One aspartate stands out on segregation and condensation protein B from Lachnoclostridium phytofermentans: a negative charge right beside the hydrophobic patch that our minibinder covers. All the structures and binding effects we discuss are predicted by computation, and none is measured.

Here is the target: MEIKKLEAMIEAILFTMGEAVEVERIASALDHDVDTIRKIIHNMMDRYEGDERGIKIIELDNSFQMCTKAQMYEAIVKIAHVPKKHILTDVLLESLSIIAYKQPITKQQIESIRGVKSDHAVNKLVEYNLVCEVGRMDAPGRPILFGTTEDFLRNFGIASLEDLPVVAPEKVADFKMEAEEEVQLQLDI

And here is the starting design: MSAKEILEEALKKAKLIFRVYREMLMILYDEEDDDEDDSDDDLSEEDRELKKQVIEKFKTKSLSEKNKIADQYQKNVLKYMYIIVLKLQ

A model of the two together, with the target as the first chain:
Amino acid sequence: MEIKKLEAMIEAILFTMGEAVEVERIASALDHDVDTIRKIIHNMMDRYEGDERGIKIIELDNSFQMCTKAQMYEAIVKIAHVPKKHILTDVLLESLSIIAYKQPITKQQIESIRGVKSDHAVNKLVEYNLVCEVGRMDAPGRPILFGTTEDFLRNFGIASLEDLPVVAPEKVADFKMEAEEEVQLQLDI
Amino acid sequence: MSAKEILEEALKKAKLIFRVYREMLMILYDEEDDDEDDSDDDLSEEDRELKKQVIEKFKTKSLSEKNKIADQYQKNVLKYMYIIVLKLQ
């Protein structure tokens, strides 16, 4: 099968599904190995980066999804309801950060780290679908274990939890300098 | 400067980045009507002025440019979530 025809079939699948599709499902549907399909999709993602395309392909764990580019929002919002990113308070960001880095984690464990009750924060993060139940702890009471969702990955523009930054404490000053530079760059536009 | 002091300074800048991002989202989604009270009291005077300047510039941008800028700030918020976790350990 020609590469161009295979790309067209992948494009049709991702367009039709409108949500994340596991690469193994795509590979099975097209009767090709997963590594070949992944390489083809990565090449397609690079081609969609051009300014003449209104769409892109994003990667979420072992899945791919077609979506619109952020710069197209002005036209799109005139016609369609576009899902909003969640506006988080400091408390919600703190709790979400703990869950993202310490998952799977219980509410009690979150409270121990924060030093304050966290029921409201966790419930709000679940309402936003940034956090969900991922299991139960093998302990008295079988407390719920929480973790992040695919919506968390989309909300922060990362493909997997492995993309979460981890920095040695001695390099924390680099983050400070990066933040100062970023703010100054935005002022200069 | 000690490791603790470096972490605290990084947290101050992370908070500034997050507060800018939050306000960018409020502008993008037209959420300003009911939220007159901003809890920026815990930002330094320098950081409050910097935020004000960035937001004033942000308001002048087209919708397409606003979304691109907000996406860049979102990536920076993710970087600083780790600093929050480091402080809490």
């Amino acid at each position: 099968m020609e590469i161009k025809k295979l790309e067209a079939m992948i494009e049709a699948i991702l367009f039709t599904m409108g949500e994340a599709v596991e690469v193994e499902r795509i590979a099975s549907a097209l009767d090709h190995d997963v590594d070949t399909i992944r390489k083809i999709i990565h090449n397609m993602m690079d081609r969609y980066e051009g300014d003449e395309r209104g769409i892109k392909i994003i990667e979420l764990d072992n899945s791919f999804q077609m979506c619109t580019k952020a710069q197209m929002y002005e036209a799109i919002v005139k016609i369609a309801h576009v899902p909003k990113k969640h506006i988080l308070t400091d408390v919600l960001l703190e709790s979400l950060s703990i869950i993202a880095y310490k998952q799977p984690i219980t509410k009690q464990q979150i409270e121990s780290i924060r030093g304050v009750k966290s029921d409201h924060a966790v419930n709000k993060l679940v309402e936003y679908n940034l956090v969900c139940e991922v299991g139960r702890m093998d302990a008295p009471g079988r407390p719920i274990l929480f973790g992040t969702t695919e919506d968390f990955l989309r909300n922060f523009g990362i493909a997997s939890l492995e993309d979460l930054p981890v920095v040695a404490p001695e390099k924390v000053a680099d983050f400070k300098m990066e933040a100062e530079e970023e703010v100054q760059l935005q002022l200069d536009i | 400067m000690s490791a603790k002091e470096i972490l605290e300074e990084a947290l101050k800048k992370a908070k500034l980045i997050f507060r800018v991002y939050r306000e960018m989202l409020m502008i993008l989604y037209d959420e300003e009507d009911d939220d007159e009270d901003d809890s920026d009291d815990d930002l330094s005077e320098e950081d409050r002025e910097l935020k004000k300047q960035v937001i004033e510039k942000f308001k002048t941008k087209s919708l397409s440019e606003k979304n691109k800028i907000a996406d860049q700030y979102q990536k920076n918020v993710l970087k600083y979530m780790y600093i929050i976790v480091l402080k809490l350990q």

That aspartate is the target's Asp90. The binder's first helix runs past it, the second touches the target's C-terminal end, and the third lies against target Leu93, Phe156 and Phe175.

## Variant 1: position 19

We begin in the first helix by changing arginine 19 to asparagine. The arginine forms a salt bridge with target Asp90. The calculation sees little difference, so the starting design stays. Asn19 has no steady partner and the binder shifts, perhaps compensating through other contacts.

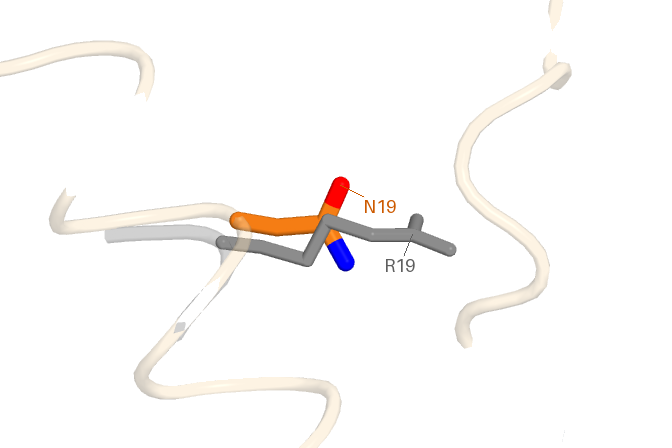
Arginine 19 to asparagine, with the old binder overlaid on the new pose, the old side chain gray and the new one orange; target residues, blue elsewhere, are too distant to appear. In every panel, a dashed line is a polar contact in that particular model; a bond that most other predictions lack is treated as absent in the text.

## Variant 2: positions 13, 72 and 78

Next come lysine 13 to arginine, glutamine 72 to asparagine and leucine 78 to tyrosine. On the target, the lysine touches Glu180, the glutamine grazes Glu182 and Gln186, and the leucine sits among Phe156, Ile158, Leu164 and Pro165. The set is predicted to be neutral and is dropped. Each replacement keeps the same partners, suggesting room for a ring at 78.

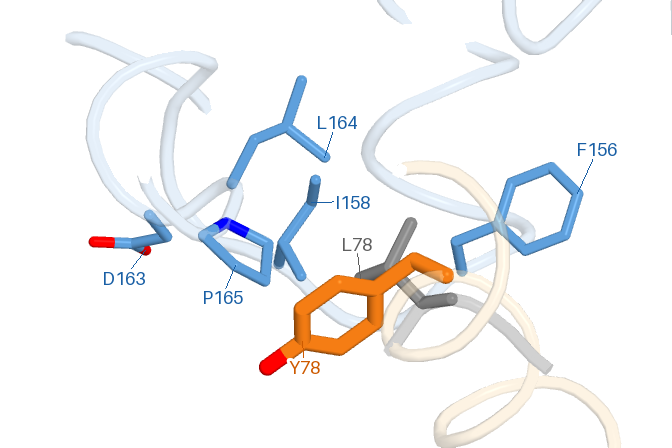
Leucine 78 to tyrosine, beside target Phe156, Ile158, Leu164 and Pro165.

## Variant 3: positions 71 and 88

In the third helix, we change aspartate 71 to tyrosine and leucine 88 to glutamate. The aspartate hardly reaches the target, while the leucine rests on target Glu94, Ile98 and Ile113. This pair is expected to hurt, and we leave it behind. Tyr71 gains contacts, including a hydrogen bond to target Glu74, but Glu88 retains only Ile113. An acid near Glu94 is a plausible cause, though neither edit is tested alone.

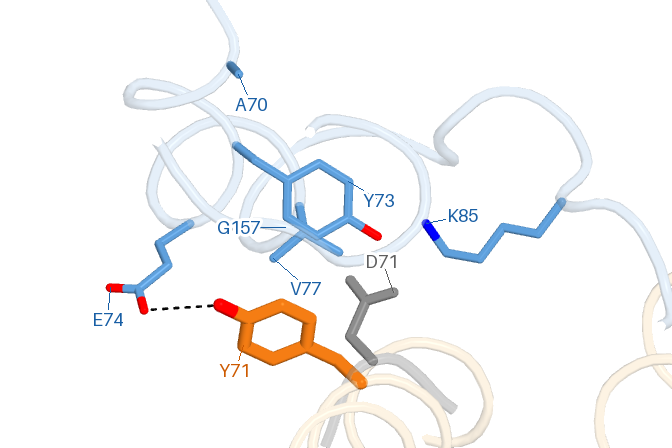
Aspartate 71 to tyrosine, near target Tyr73, Glu74 and Val77.

## Variant 4: position 83

Now take isoleucine 83 to leucine, where the third helix meets target Phe175. The calculation favors it, making this the best design so far. Leu83 touches the same ring, so the contacts offer no explanation. Leucine may simply fit better, and it generally suits helices better than isoleucine does.

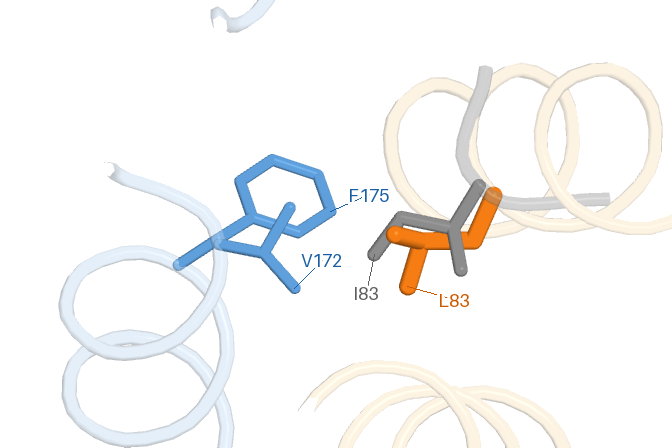
Isoleucine 83 to leucine, with target Val172 and Phe175.

## Variant 5: position 31

In the binder's acidic loop, we change glutamate 31 to glutamine. The glutamate makes a salt bridge with target Lys84. The edit is expected neither to help nor to hurt, and is not kept. Gln31 lies against target Ile87 in a shifted pose, where new contacts may offset the lost bridge.

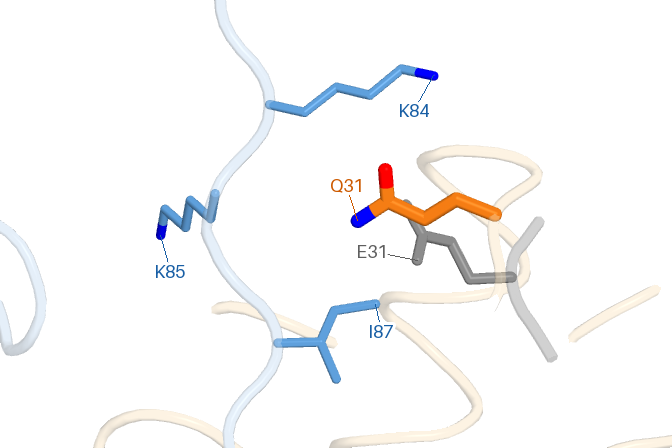
Glutamate 31 to glutamine, with target Lys84, Lys85 and Ile87.

## Variant 6: position 72

Back in the third helix, glutamine 72 to threonine replaces a side chain hydrogen-bonded to target Gln186. The prediction hardly moves, so glutamine stays. Threonine makes that bond too, which probably explains the tie.

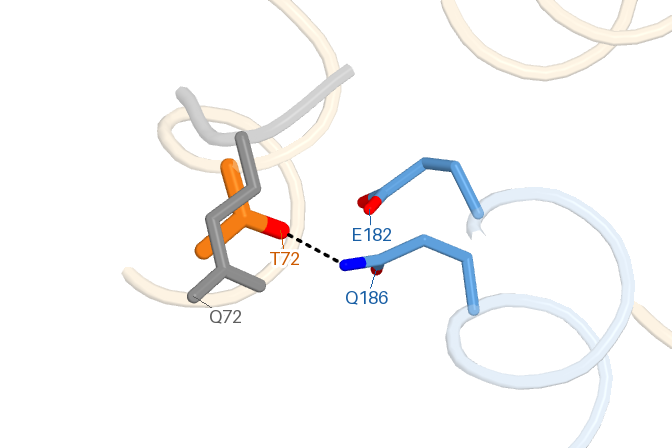
Glutamine 72 to threonine, near target Glu182 and Gln186.

## Variant 7: positions 13 and 79

Here we pair lysine 13 to methionine with lysine 79 to glutamine. The first lysine touches target Glu180; the second, in the third helix, touches target Phe175 and forms a salt bridge with Glu178. Together the edits are expected to help, and both join Leu83 in the best design so far. Met13 adds target Ala179, while Gln79 keeps Phe175, adds Pro165 and hydrogen-bonds to Glu178. Uncharged side chains may suit these partly nonpolar surroundings, but we cannot divide the credit.

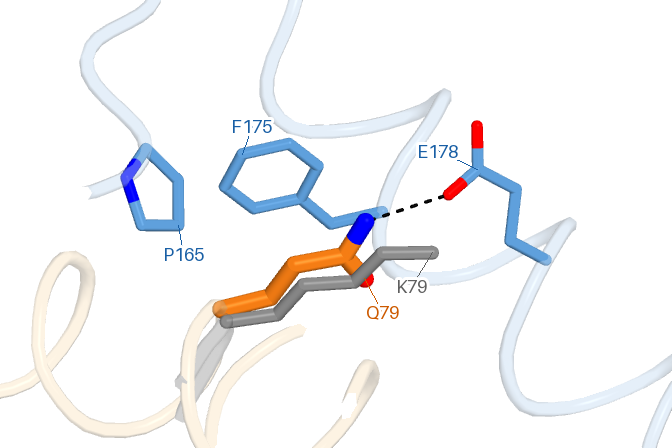
Lysine 79 to glutamine, among target Pro165, Phe175 and Glu178.

## Variant 8: position 82

What about tyrosine 82 to valine? This third-helix ring touches target Tyr101, Pro165, Val166, Val167 and Phe175, and hydrogen-bonds to the Val167 backbone. The calculation is indifferent, and we retain tyrosine. Valine loses that bond and Val166 but reaches the other four residues, which appears to be enough.

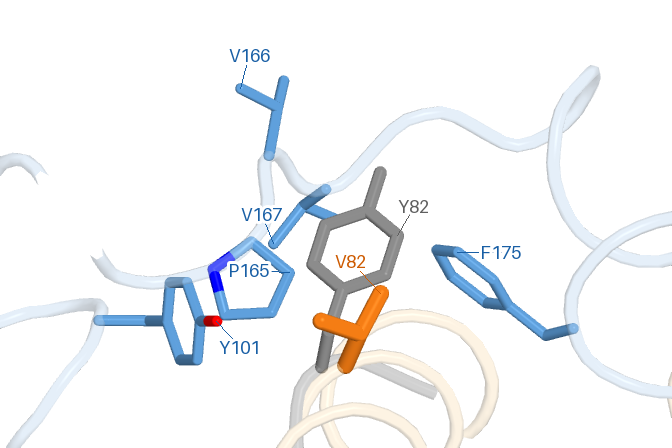
Tyrosine 82 to valine, with target Tyr101, Pro165, Val166, Val167 and Phe175.

## Variant 9: positions 79 and 84

Along the same helix, we change glutamine 79 to methionine and isoleucine 84 to arginine. The glutamine contacts target Pro165, Phe175 and Glu178; the isoleucine covers target Leu93, Glu94 and Ser97. The combination is disfavored by the calculation and discarded. Met79 trades the Glu178 hydrogen bond for contact with target Val167. Arg84 forms a salt bridge with Glu94 and bonds to the Asp90 backbone, but leaves Leu93 and Ser97. That lost packing may outweigh the polar gains.

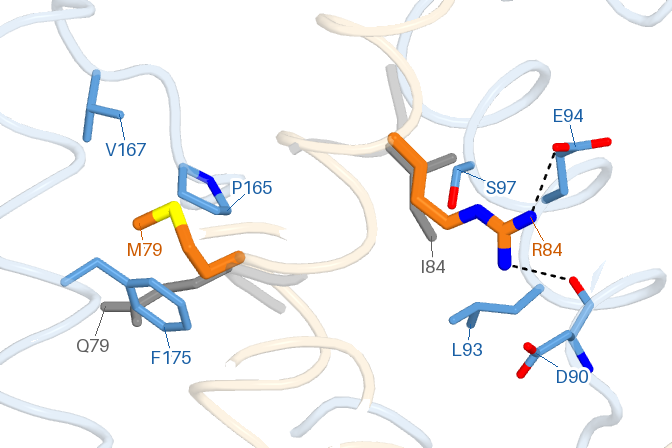
Glutamine 79 to methionine and isoleucine 84 to arginine, with target Asp90, Leu93, Glu94, Pro165 and Phe175.

## Variant 10: positions 54, 69 and 79

Glutamine 79 to methionine returns, alongside valine 54 to asparagine in the second helix and isoleucine 69 to glutamine in the third. The valine touches target Gln186 and Leu187, and the isoleucine touches Gln186. No net change is predicted, and nothing carries forward. Asn54 keeps Leu187, Gln69 hydrogen-bonds to Gln186, and Met79 sits as before. Since methionine is tolerated here, Arg84 looks the likelier problem in the previous variant.

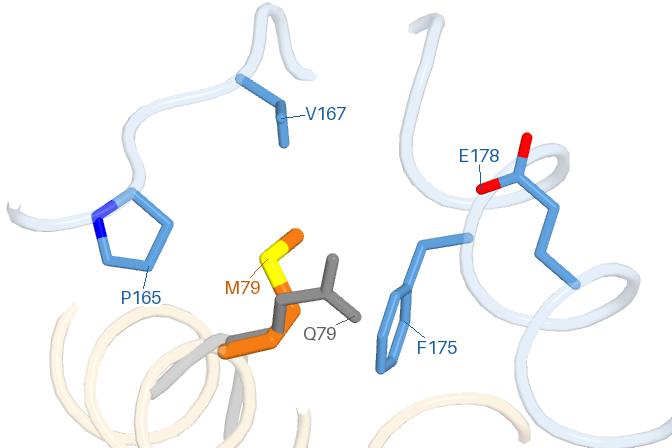
Glutamine 79 to methionine, near target Pro165, Val167, Phe175 and Glu178.

## Variant 11: positions 26 and 31

Now methionine 26 to leucine, in the first helix, accompanies glutamate 31 to glutamine. The old residues meet target Ile87 and Lys84, respectively. Neither favored nor disfavored by the calculation, the pair is set aside. Leu26 still touches Ile87, and Gln31 hydrogen-bonds to the backbone of target Lys85. Binder Tyr29 loses its own bond to that backbone, so this may be an even exchange.

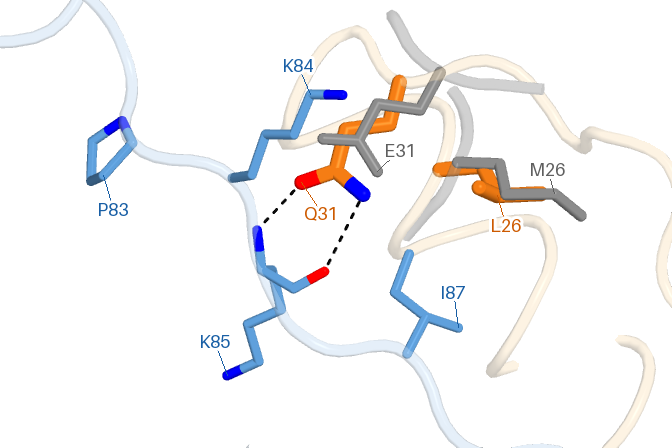
Methionine 26 to leucine and glutamate 31 to glutamine, with target Lys84, Lys85 and Ile87.

## Variant 12: position 31

We revisit glutamate 31 to glutamine alone, now with Met13 and Gln79 present and the glutamate still paired with target Lys84. The predicted result is level, so the glutamate remains. Gln31 touches target Lys84 and Ile87 and bonds to the Lys85 backbone, apparently a fair substitute for the salt bridge.

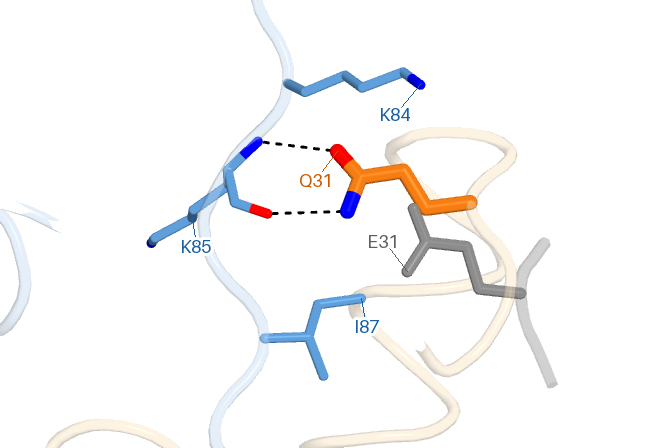
Glutamate 31 to glutamine, beside target Lys84, Lys85 and Ile87.

## Variant 13: positions 14, 31 and 38

This variant combines alanine 14 to glycine, glutamate 31 to glutamine and aspartate 38 to glutamine. The first-helix alanine has no steady target partner, and the glutamate pairs with target Lys84. The loop aspartate touches target Thr89 and bonds to the Asp90 backbone, bringing two negative charges close.

The trio is favored by the calculation and becomes the best design so far. Gly14 brushes target Phe175, Gln31 bonds to the Lys85 backbone, and Gln38 keeps its backbone bond without the charge. Less repulsion near Asp90 could contribute, but that edit is never isolated.

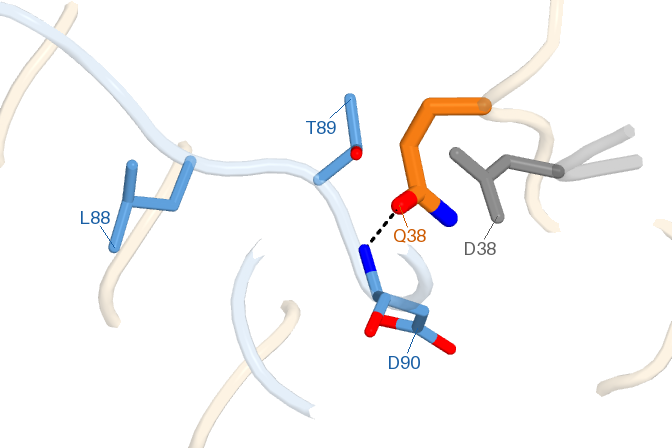
Aspartate 38 to glutamine, with target Leu88, Thr89 and Asp90.

## Variant 14: position 79

With glutamine 79 to alanine, we shorten a side chain now resting on target Pro165 and Phe175. This is expected to make little difference, and we keep glutamine. Alanine touches only Phe175, suggesting that glutamine's extra reach is dispensable.

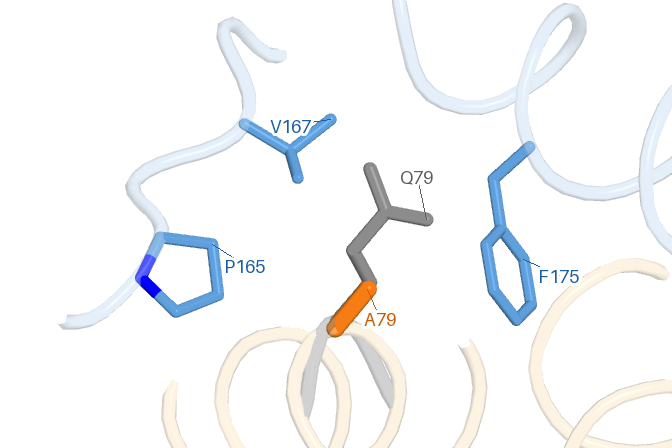
Glutamine 79 to alanine, near target Pro165, Val167 and Phe175.

## Variant 15: positions 13 and 38

Consider methionine 13 to isoleucine with glutamine 38 to aspartate. The methionine touches target Ala179 and Glu180, and the glutamine touches target Thr89 and Asp90. The calculation has no clear preference, so neither edit is adopted. Ile13 adds target Lys176, while Asp38 again sits close to Asp90. Either the edits offset each other, or that repulsion matters little.

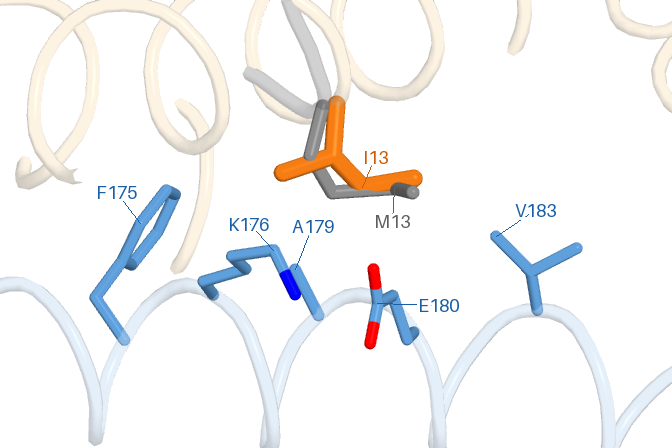
Methionine 13 to isoleucine, with target Lys176, Ala179 and Glu180.

## The design and its target

The overall best is variant 13, which the calculation favors over the start by a large margin. Its new residues are Met13, Gly14, Gln31, Gln38, Gln79 and Leu83.

Here is its sequence: MSAKEILEEALKMGKLIFRVYREMLMILYDQEDDDEDQSDDDLSEEDRELKKQVIEKFKTKSLSEKNKIADQYQKNVLQYMYLIVLKLQ

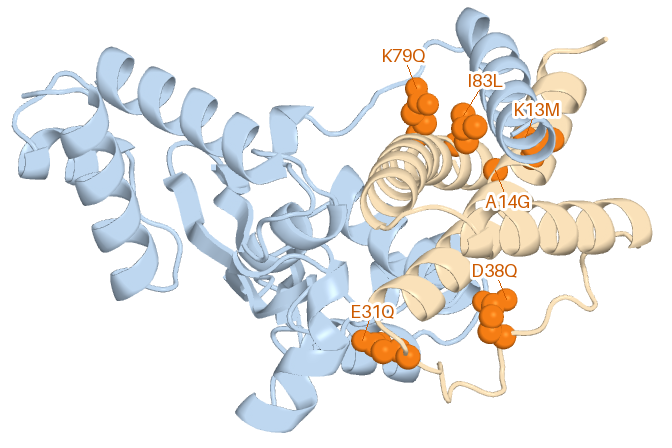
The whole final complex, with the target pale blue, the binder pale orange and side chains that differ from the start as orange spheres.

So what does this target want? The predictions favor a hydrophobic face on the binder's third helix: Leu78 and Met81 against target Phe156, Ile84 against Leu93, and Leu88 against Ile98 and Ile113. The cleanest preference is leucine over isoleucine at 83, beside target Phe175. Binder Phe18 and Arg22 hold the target loop leading to Asp90, although they, like Met81, are never varied.

The predictions also favor uncharged side chains at binder positions 13 and 79, taken together, and glycine 14 combined with glutamines 31 and 38. The salt bridges from 19 and 31 look replaceable, as does the ring at 82. What they appear to disfavor, judging from paired edits, is a charge in place of the hydrophobic side chain at 84 or 88, even when it brings a new salt bridge.